User: The target is the medium/long-chain acyl-CoA thioesterase YigI: MSEPDSDFAPVDALIRKALNDQGLFRHMGAEIVELSRGNAVVALAYRDEVAQHNGFFHGGAVGFLVDVACAAAGGSALRQPGSTVLTAEYKLNIVAPARRGRLVCRATVVKPGRSLIPVEAKVYAVGDNGTERLVAVGLATMAVVTAERVAA

The starting design is a 78-residue minibinder: SEDAKVLIALSKAIIKRLEKKGIKVSEKEAEKILKLAYAFLKFWRKWLGLKSFSEFTKEQLKEIADLFYAHILRKRKQ

Backbone model:
Amino acid sequence: MSEPDSDFAPVDALIRKALNDQGLFRHMGAEIVELSRGNAVVALAYRDEVAQHNGFFHGGAVGFLVDVACAAAGGSALRQPGSTVLTAEYKLNIVAPARRGRLVCRATVVKPGRSLIPVEAKVYAVGDNGTERLVAVGLATMAVVTAERVAA
Amino acid sequence: SEDAKVLIALSKAIIKRLEKKGIKVSEKEAEKILKLAYAFLKFWRKWLGLKSFSEFTKEQLKEIADLFYAHILRKRKQ
Repeated sequence: MSEPDSDFAPVDALIRKALNDQGLFRHMGAEIVELSRGNAVVALAYRDEVAQHNGFFHGGAVGFLVDVACAAAGGSALRQPGSTVLTAEYKLNIVAPARRGRLVCRATVVKPGRSLIPVEAKVYAVGDNGTERLVAVGLATMAVVTAERVAA
Repeated sequence: SEDAKVLIALSKAIIKRLEKKGIKVSEKEAEKILKLAYAFLKFWRKWLGLKSFSEFTKEQLKEIADLFYAHILRKRKQ
């Protein structure tokens, strides 16, 4: 990842630590692929533990990927010291099944508001040759809160 | 200044950790490390509401150093 804005490096480090400190993030086996201000790319490899009964990625796993990618993107856009984001809502439309391989979610902040940060996301299935097929679209609202408020 | 002392100490500690892993640090890389160390300290000072780098606790400086070191290692593997 290129760092043309040196002030982003500590934000990048903070978000990576915050996600990797989540037991669920580690348990799901998710990976942060890219992170820049207002943008995040998170990947999830197929395995039986994230599958539904027909061998596709579980819809809940797709939702998890959208949630964490949007939170990372929203958090990367914060300008207020001591603030973080919580998911207020998200809508998920799964438009194609995905089986084995890998999912990649690309999340982009629509507008970094002071209190609310809308984030759009697209989830792709990545084939062996690197081709991508759209699996889901999402729109999330991230609420800006103080870090002290959520630690209490 | 006290801020400069903290900055230099963090930069030296990171370079020493890299050298212990067998990674040689050129003068150009050392300059980049110093600039990034300043960015990390400046960010965390503001995040924690501190007026100067000298107000960091030992625990806070250790966490900053660990995050900074992890960042450096990650960038070198790309």

Where do they meet?

Advisor: The site comprises the target's helical residues S6, D7, A9 to L14, R16, K17 and A147, loop residues P81 and G82, and strand residue S83. The binder faces it with helices 2 and 3. All structures and outcomes here are computed predictions, untested by experiment.

User: Determine whether predicted binding rises after the binder replacement Q78I.

Advisor: No, it stays flat. Neither glutamine nor isoleucine makes steady target contact from this terminal loop position, so Q78 stays.

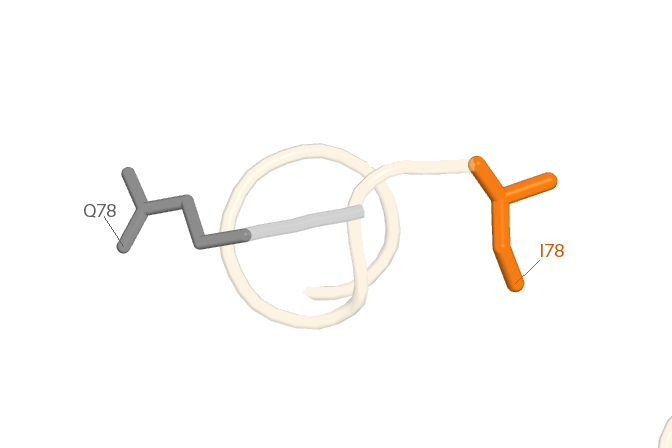
Q78I, with the old binder overlaid on the new pose and no target residue nearby; close-ups show old side chains gray, new ones orange and target residues blue. In every panel, a dashed line is a polar contact in that particular model; the text follows the consensus of the predictions, so the two can differ.

User: Does modelled binding survive K42N intact?

Advisor: Yes, intact. This helix 2 position has no steady target contact before or after. The binder's K46 loses its packing on target P81 at no apparent cost. The replacement is not kept.

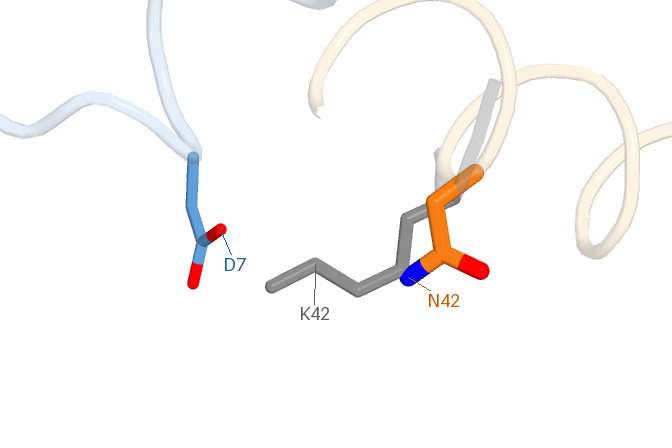
K42N beside target D7.

User: State whether F40H is favourable or unfavourable for predicted binding.

Advisor: Strongly unfavourable. F40, in helix 2, rests on target A9, P10 and A13, whereas the histidine variant has no reliable pose. A smaller, polar ring probably suits that nonpolar patch poorly, and F40 stays.

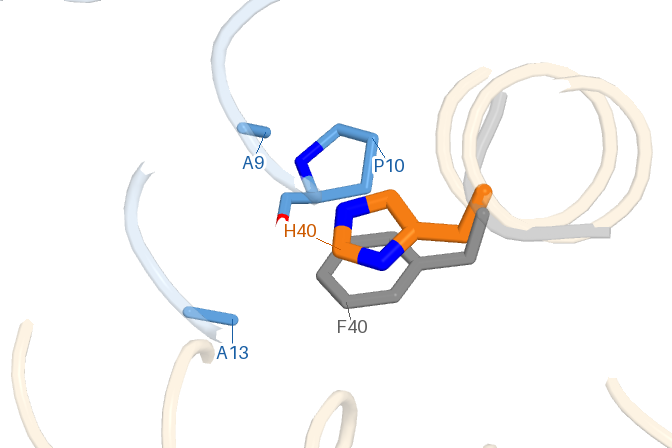
F40H overlaid on the earlier pose, with target A9, P10 and A13.

User: Could F56L weaken the interaction?

Advisor: Unlikely; it should strengthen it. Neither residue makes steady target contact from this loop, but the binder's L67 gains packing on target A13, so the benefit may be indirect. This variant becomes the current lead.

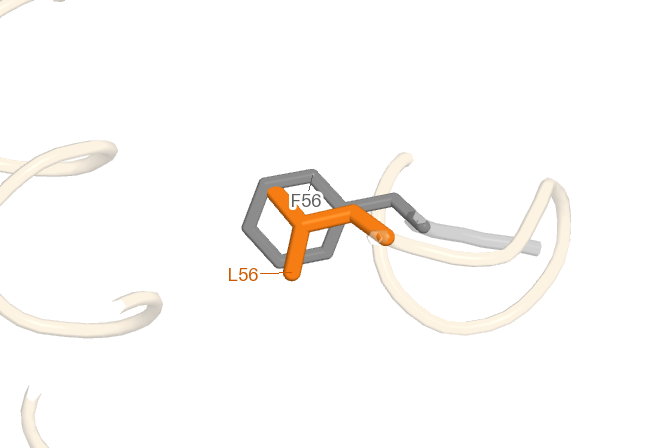
F56L, with no target residue close enough to draw.

User: True or false: R74Y strengthens binding.

Advisor: False; predicted binding gets much weaker. R74, in helix 3, forms a salt bridge with target D12 and packs against target R16 despite their like charges. Tyrosine keeps that packing and adds a hydrogen bond to R16, but loses the salt bridge, which probably matters more. R74 stays.

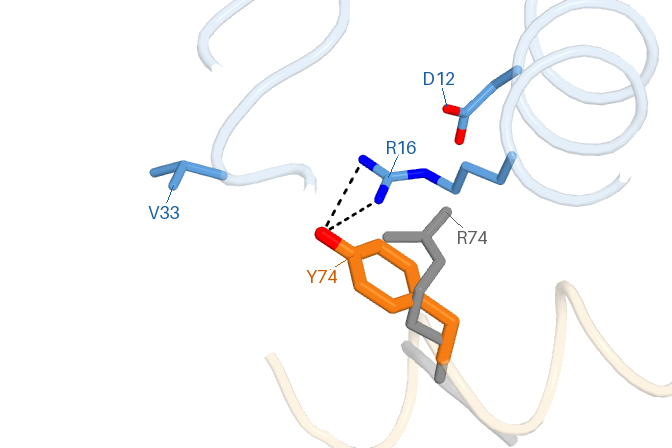
R74Y with target D12, R16 and V33.

User: Claim: the E19R variant binds better than the current lead. Agree or disagree?

Advisor: Disagree; it is predicted to be about equal. The charge reverses at a helix 1 position where neither residue steadily touches the target. E19 remains.

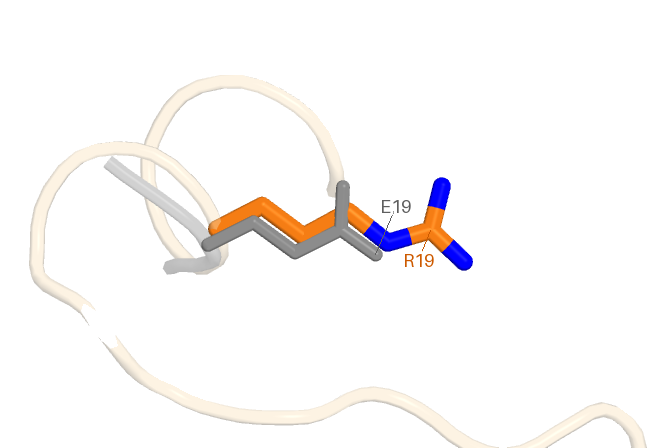
E19R, with no target residue within drawing range.

User: Determine whether binding rises after H71Y.

Advisor: No, it stays flat in the prediction. H71, in helix 3, packs on target A9, and the larger tyrosine also reaches target D12. The extra contact brings no evident benefit, so the current lead stands.

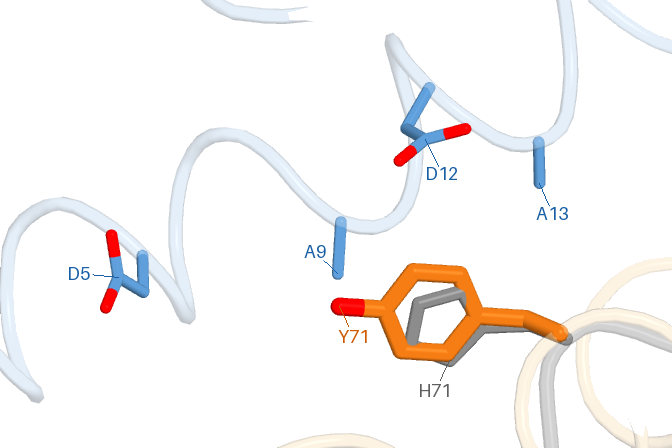
H71Y with target D5, A9, D12 and A13.

User: Does binding survive A39K intact?

Advisor: Yes, it is expected to hold about level. A39, in helix 2, only grazes target S6 and P10 in the current lead. Lysine packs on S6, hydrogen-bonds to it and forms a salt bridge with target D7, while the binder's L36 loses its S6 contact. The gains and loss may cancel, and A39 is retained.

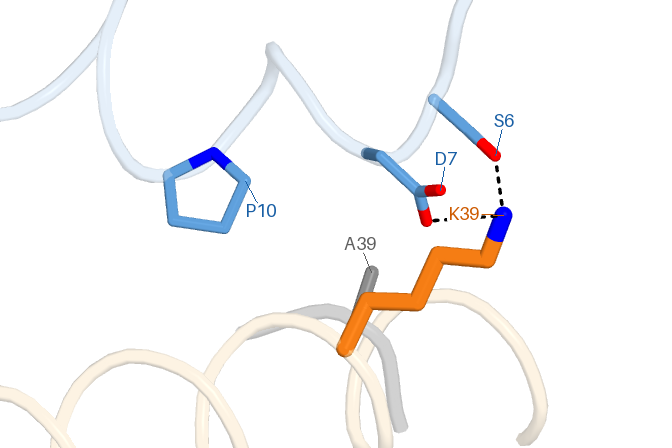
A39K with target S6, D7 and P10.

User: Is F43R together with R74N favourable or unfavourable?

Advisor: Very unfavourable for predicted binding. F43, in helix 2, covers target P10, V11 and L14, and R74 pairs with target D12. The variant cannot be placed confidently. A charge on the nonpolar patch and a missing salt bridge could each hurt, but their shares are unknown. Both replacements are dropped.

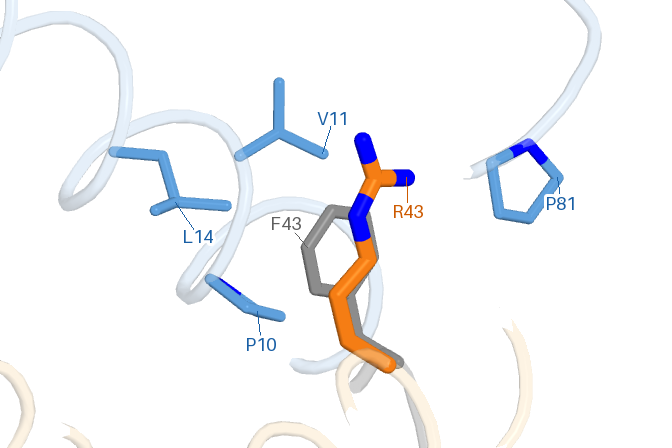
F43R with target P10, V11, L14 and P81.

User: Could F40H weaken the interaction now that the binder carries L56?

Advisor: Yes, it likely weakens it greatly. Phenylalanine's packing on target A9, P10 and A13 again gives way to an uncertain pose, so the current lead is unchanged.

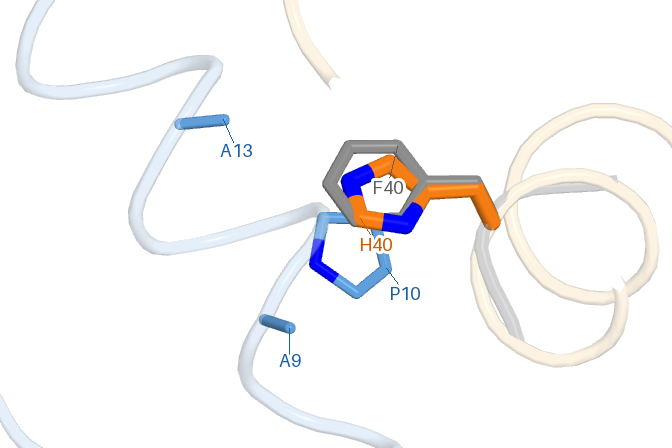
F40H beside target A9, P10 and A13.

User: True or false: K42I with L67K strengthens binding.

Advisor: False; modelled binding gets far weaker. K42 merely brushes target D7, while L67, in helix 3, lies against target A13 and K17. No dependable pose emerges. Putting lysine near the positive K17 is a plausible cause, though this round cannot separate the replacements. Neither is kept.

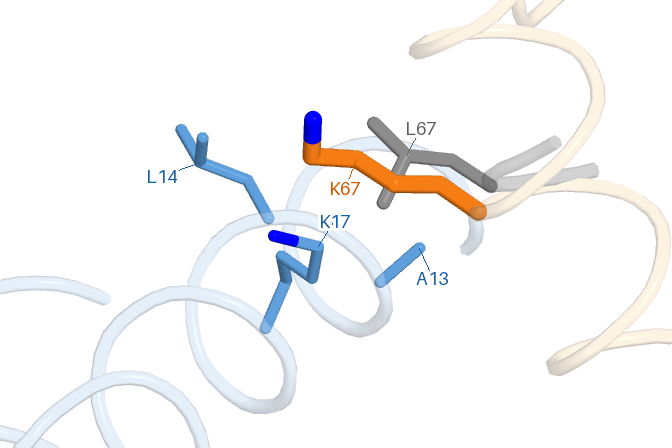
L67K with target A13, L14 and K17.

User: Claim: the variant with F40W and R74D beats the current lead. Agree or disagree?

Advisor: Disagree; it is predicted to bind far worse. The packing on target A9, P10 and A13 and the salt bridge to target D12 give way to no clear pose. Tryptophan may be too bulky, and aspartate may repel D12, but neither is tested alone. Both are discarded.

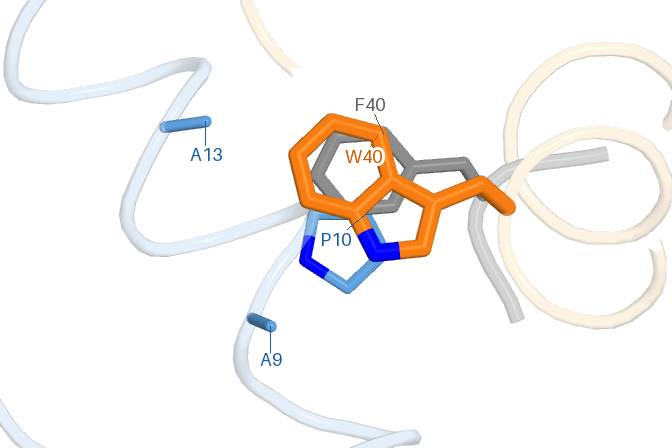
F40W with target A9, P10 and A13.

User: Determine whether binding rises after K46T.

Advisor: No, computed binding stays flat. K46, in helix 2, packs on target P81, which the shorter threonine hardly reaches. That contact looks dispensable, as in the K42N round, but without a gain K46 stays.

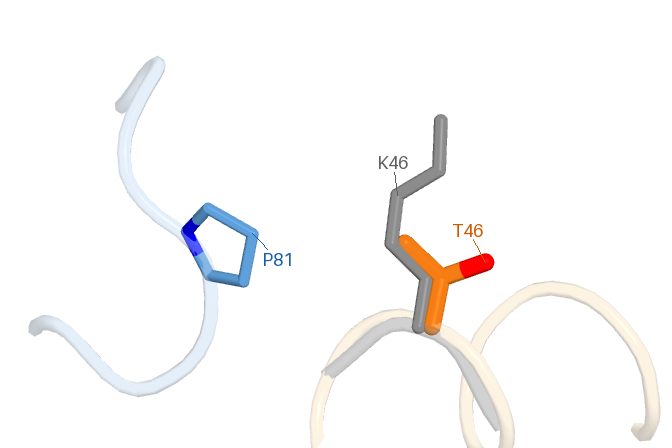
K46T beside target P81.

User: Does binding survive F40H with F43Y intact?

Advisor: No, it is predicted to weaken sharply. The two phenylalanines cover target A9, P10, V11, A13 and L14, and the variant has no trustworthy pose. F40H alone already does this, so the round says little about Y43. The pair is dropped.

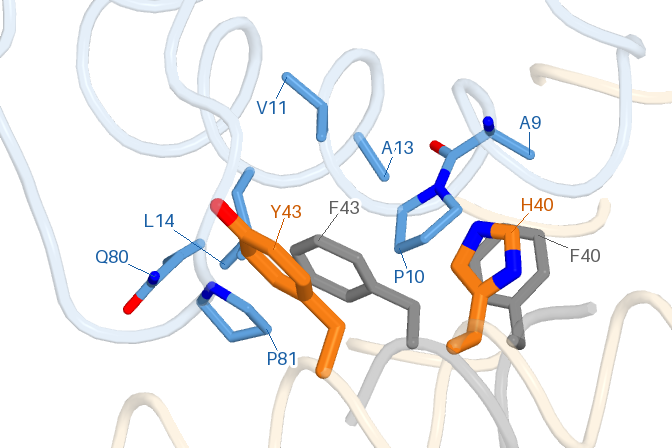
F43Y and F40H with target A9, P10, V11, A13, L14, Q80 and P81.

User: State whether F40G is favourable or unfavourable.

Advisor: Strongly unfavourable in the prediction. Glycine removes the ring that covers target A9, P10 and A13, and the pose becomes uncertain. It may also loosen helix 2. Taken with histidine, this suggests a need for a sizeable nonpolar side chain, and F40 stays.

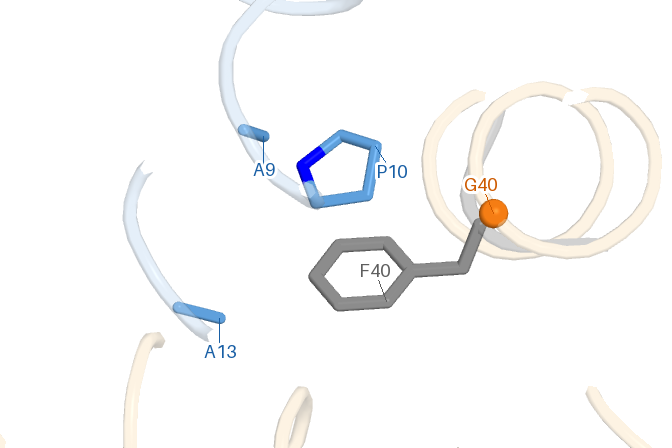
F40G overlaid on the earlier pose, with target A9, P10 and A13.

User: Could F43Y with W44F weaken the interaction?

Advisor: Unlikely; the pair should strengthen it. Y43 keeps target P10 and V11 and, in this model, trades L14 for P81. F44, next along helix 2, packs on target L14 as tryptophan does. The binder's W47 gains target A147 and loses S83. The aromatic rings may fit better together, though neither replacement can be credited alone. Both enter the current lead.

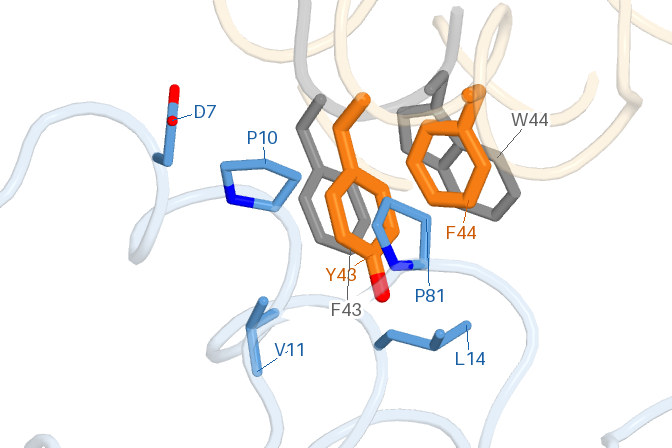
F43Y and W44F with target D7, P10, V11, L14 and P81.

User: True or false: R74Y strengthens binding in this background.

Advisor: False; predicted binding again gets much weaker. Tyrosine packs on and hydrogen-bonds to target R16, and the binder's L67 gains target L14, but apparently neither makes up for the lost salt bridge to target D12. R74 stays.

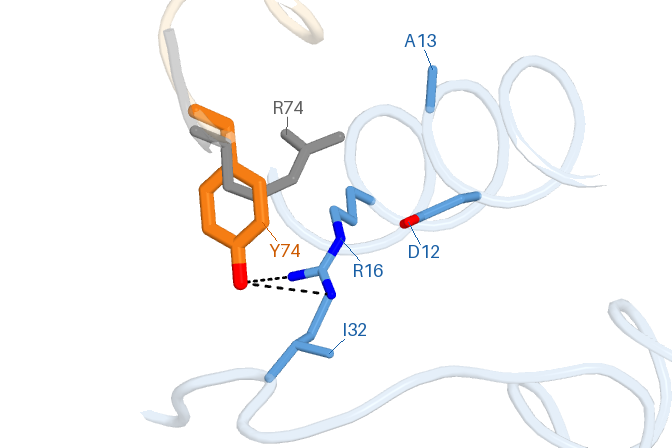
R74Y with target D12, A13, R16 and I32.

User: Claim: the L48W variant binds better than the current lead. Agree or disagree?

Advisor: Agree, it is predicted to bind better. Neither side chain at this helix 2 position makes steady target contact, so the contacts do not explain the gain. W48 joins the current lead.

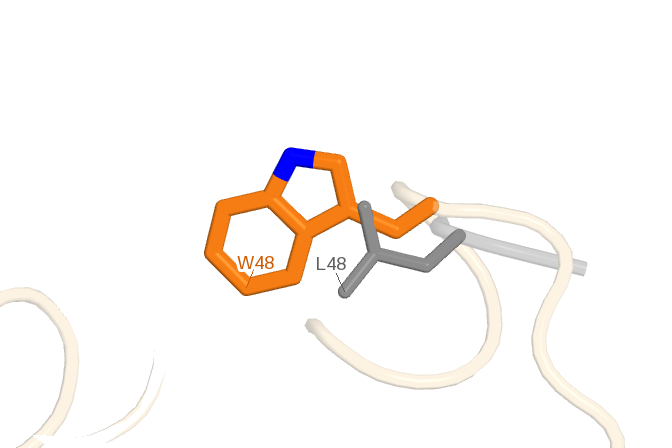
L48W, with no target residue close enough to show.

User: Which design is best overall, and what does this target want?

Advisor: The best carries F43Y, W44F, L48W and F56L. It has a confidently modelled interface and is predicted to bind far better than the start.

Its sequence is: SEDAKVLIALSKAIIKRLEKKGIKVSEKEAEKILKLAYAFLKYFRKWWGLKSFSELTKEQLKEIADLFYAHILRKRKQ

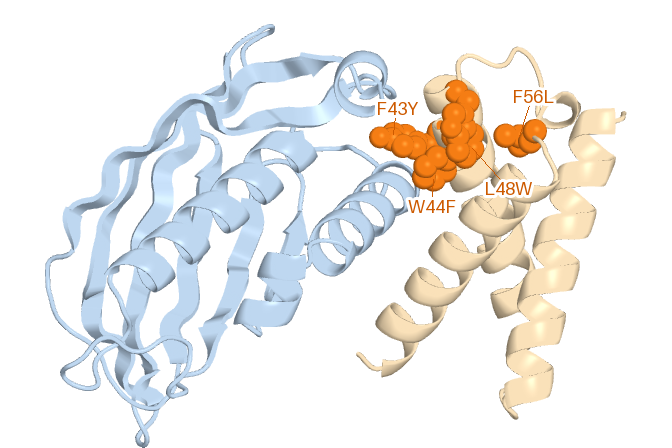
The final complex, with the target pale blue, the binder pale orange and side chains that differ from the start as orange spheres.

The predictions favour an aromatic face on binder helix 2. F40 covers target A9, P10 and A13, and no alternative tried matches it. In the final model, Y43 covers target P10, V11, L14 and P81, F44 meets L14, and W47, never varied, spans L14, P81, G82 and A147. On helix 3, the predictions favour arginine at 74 to pair with target D12 and, less certainly, nonpolar L67 against target A13 and K17.

Binder positions 39, 42, 46 and 71 tolerate the single replacements tried, and extra contacts there bring no predicted gain. W48 and L56 are favoured without steady target contact. The predictions argue against histidine or glycine at 40 and against losing the salt bridge at 74. Positive charges at 43 or 67 also look risky, though that evidence comes only from paired replacements.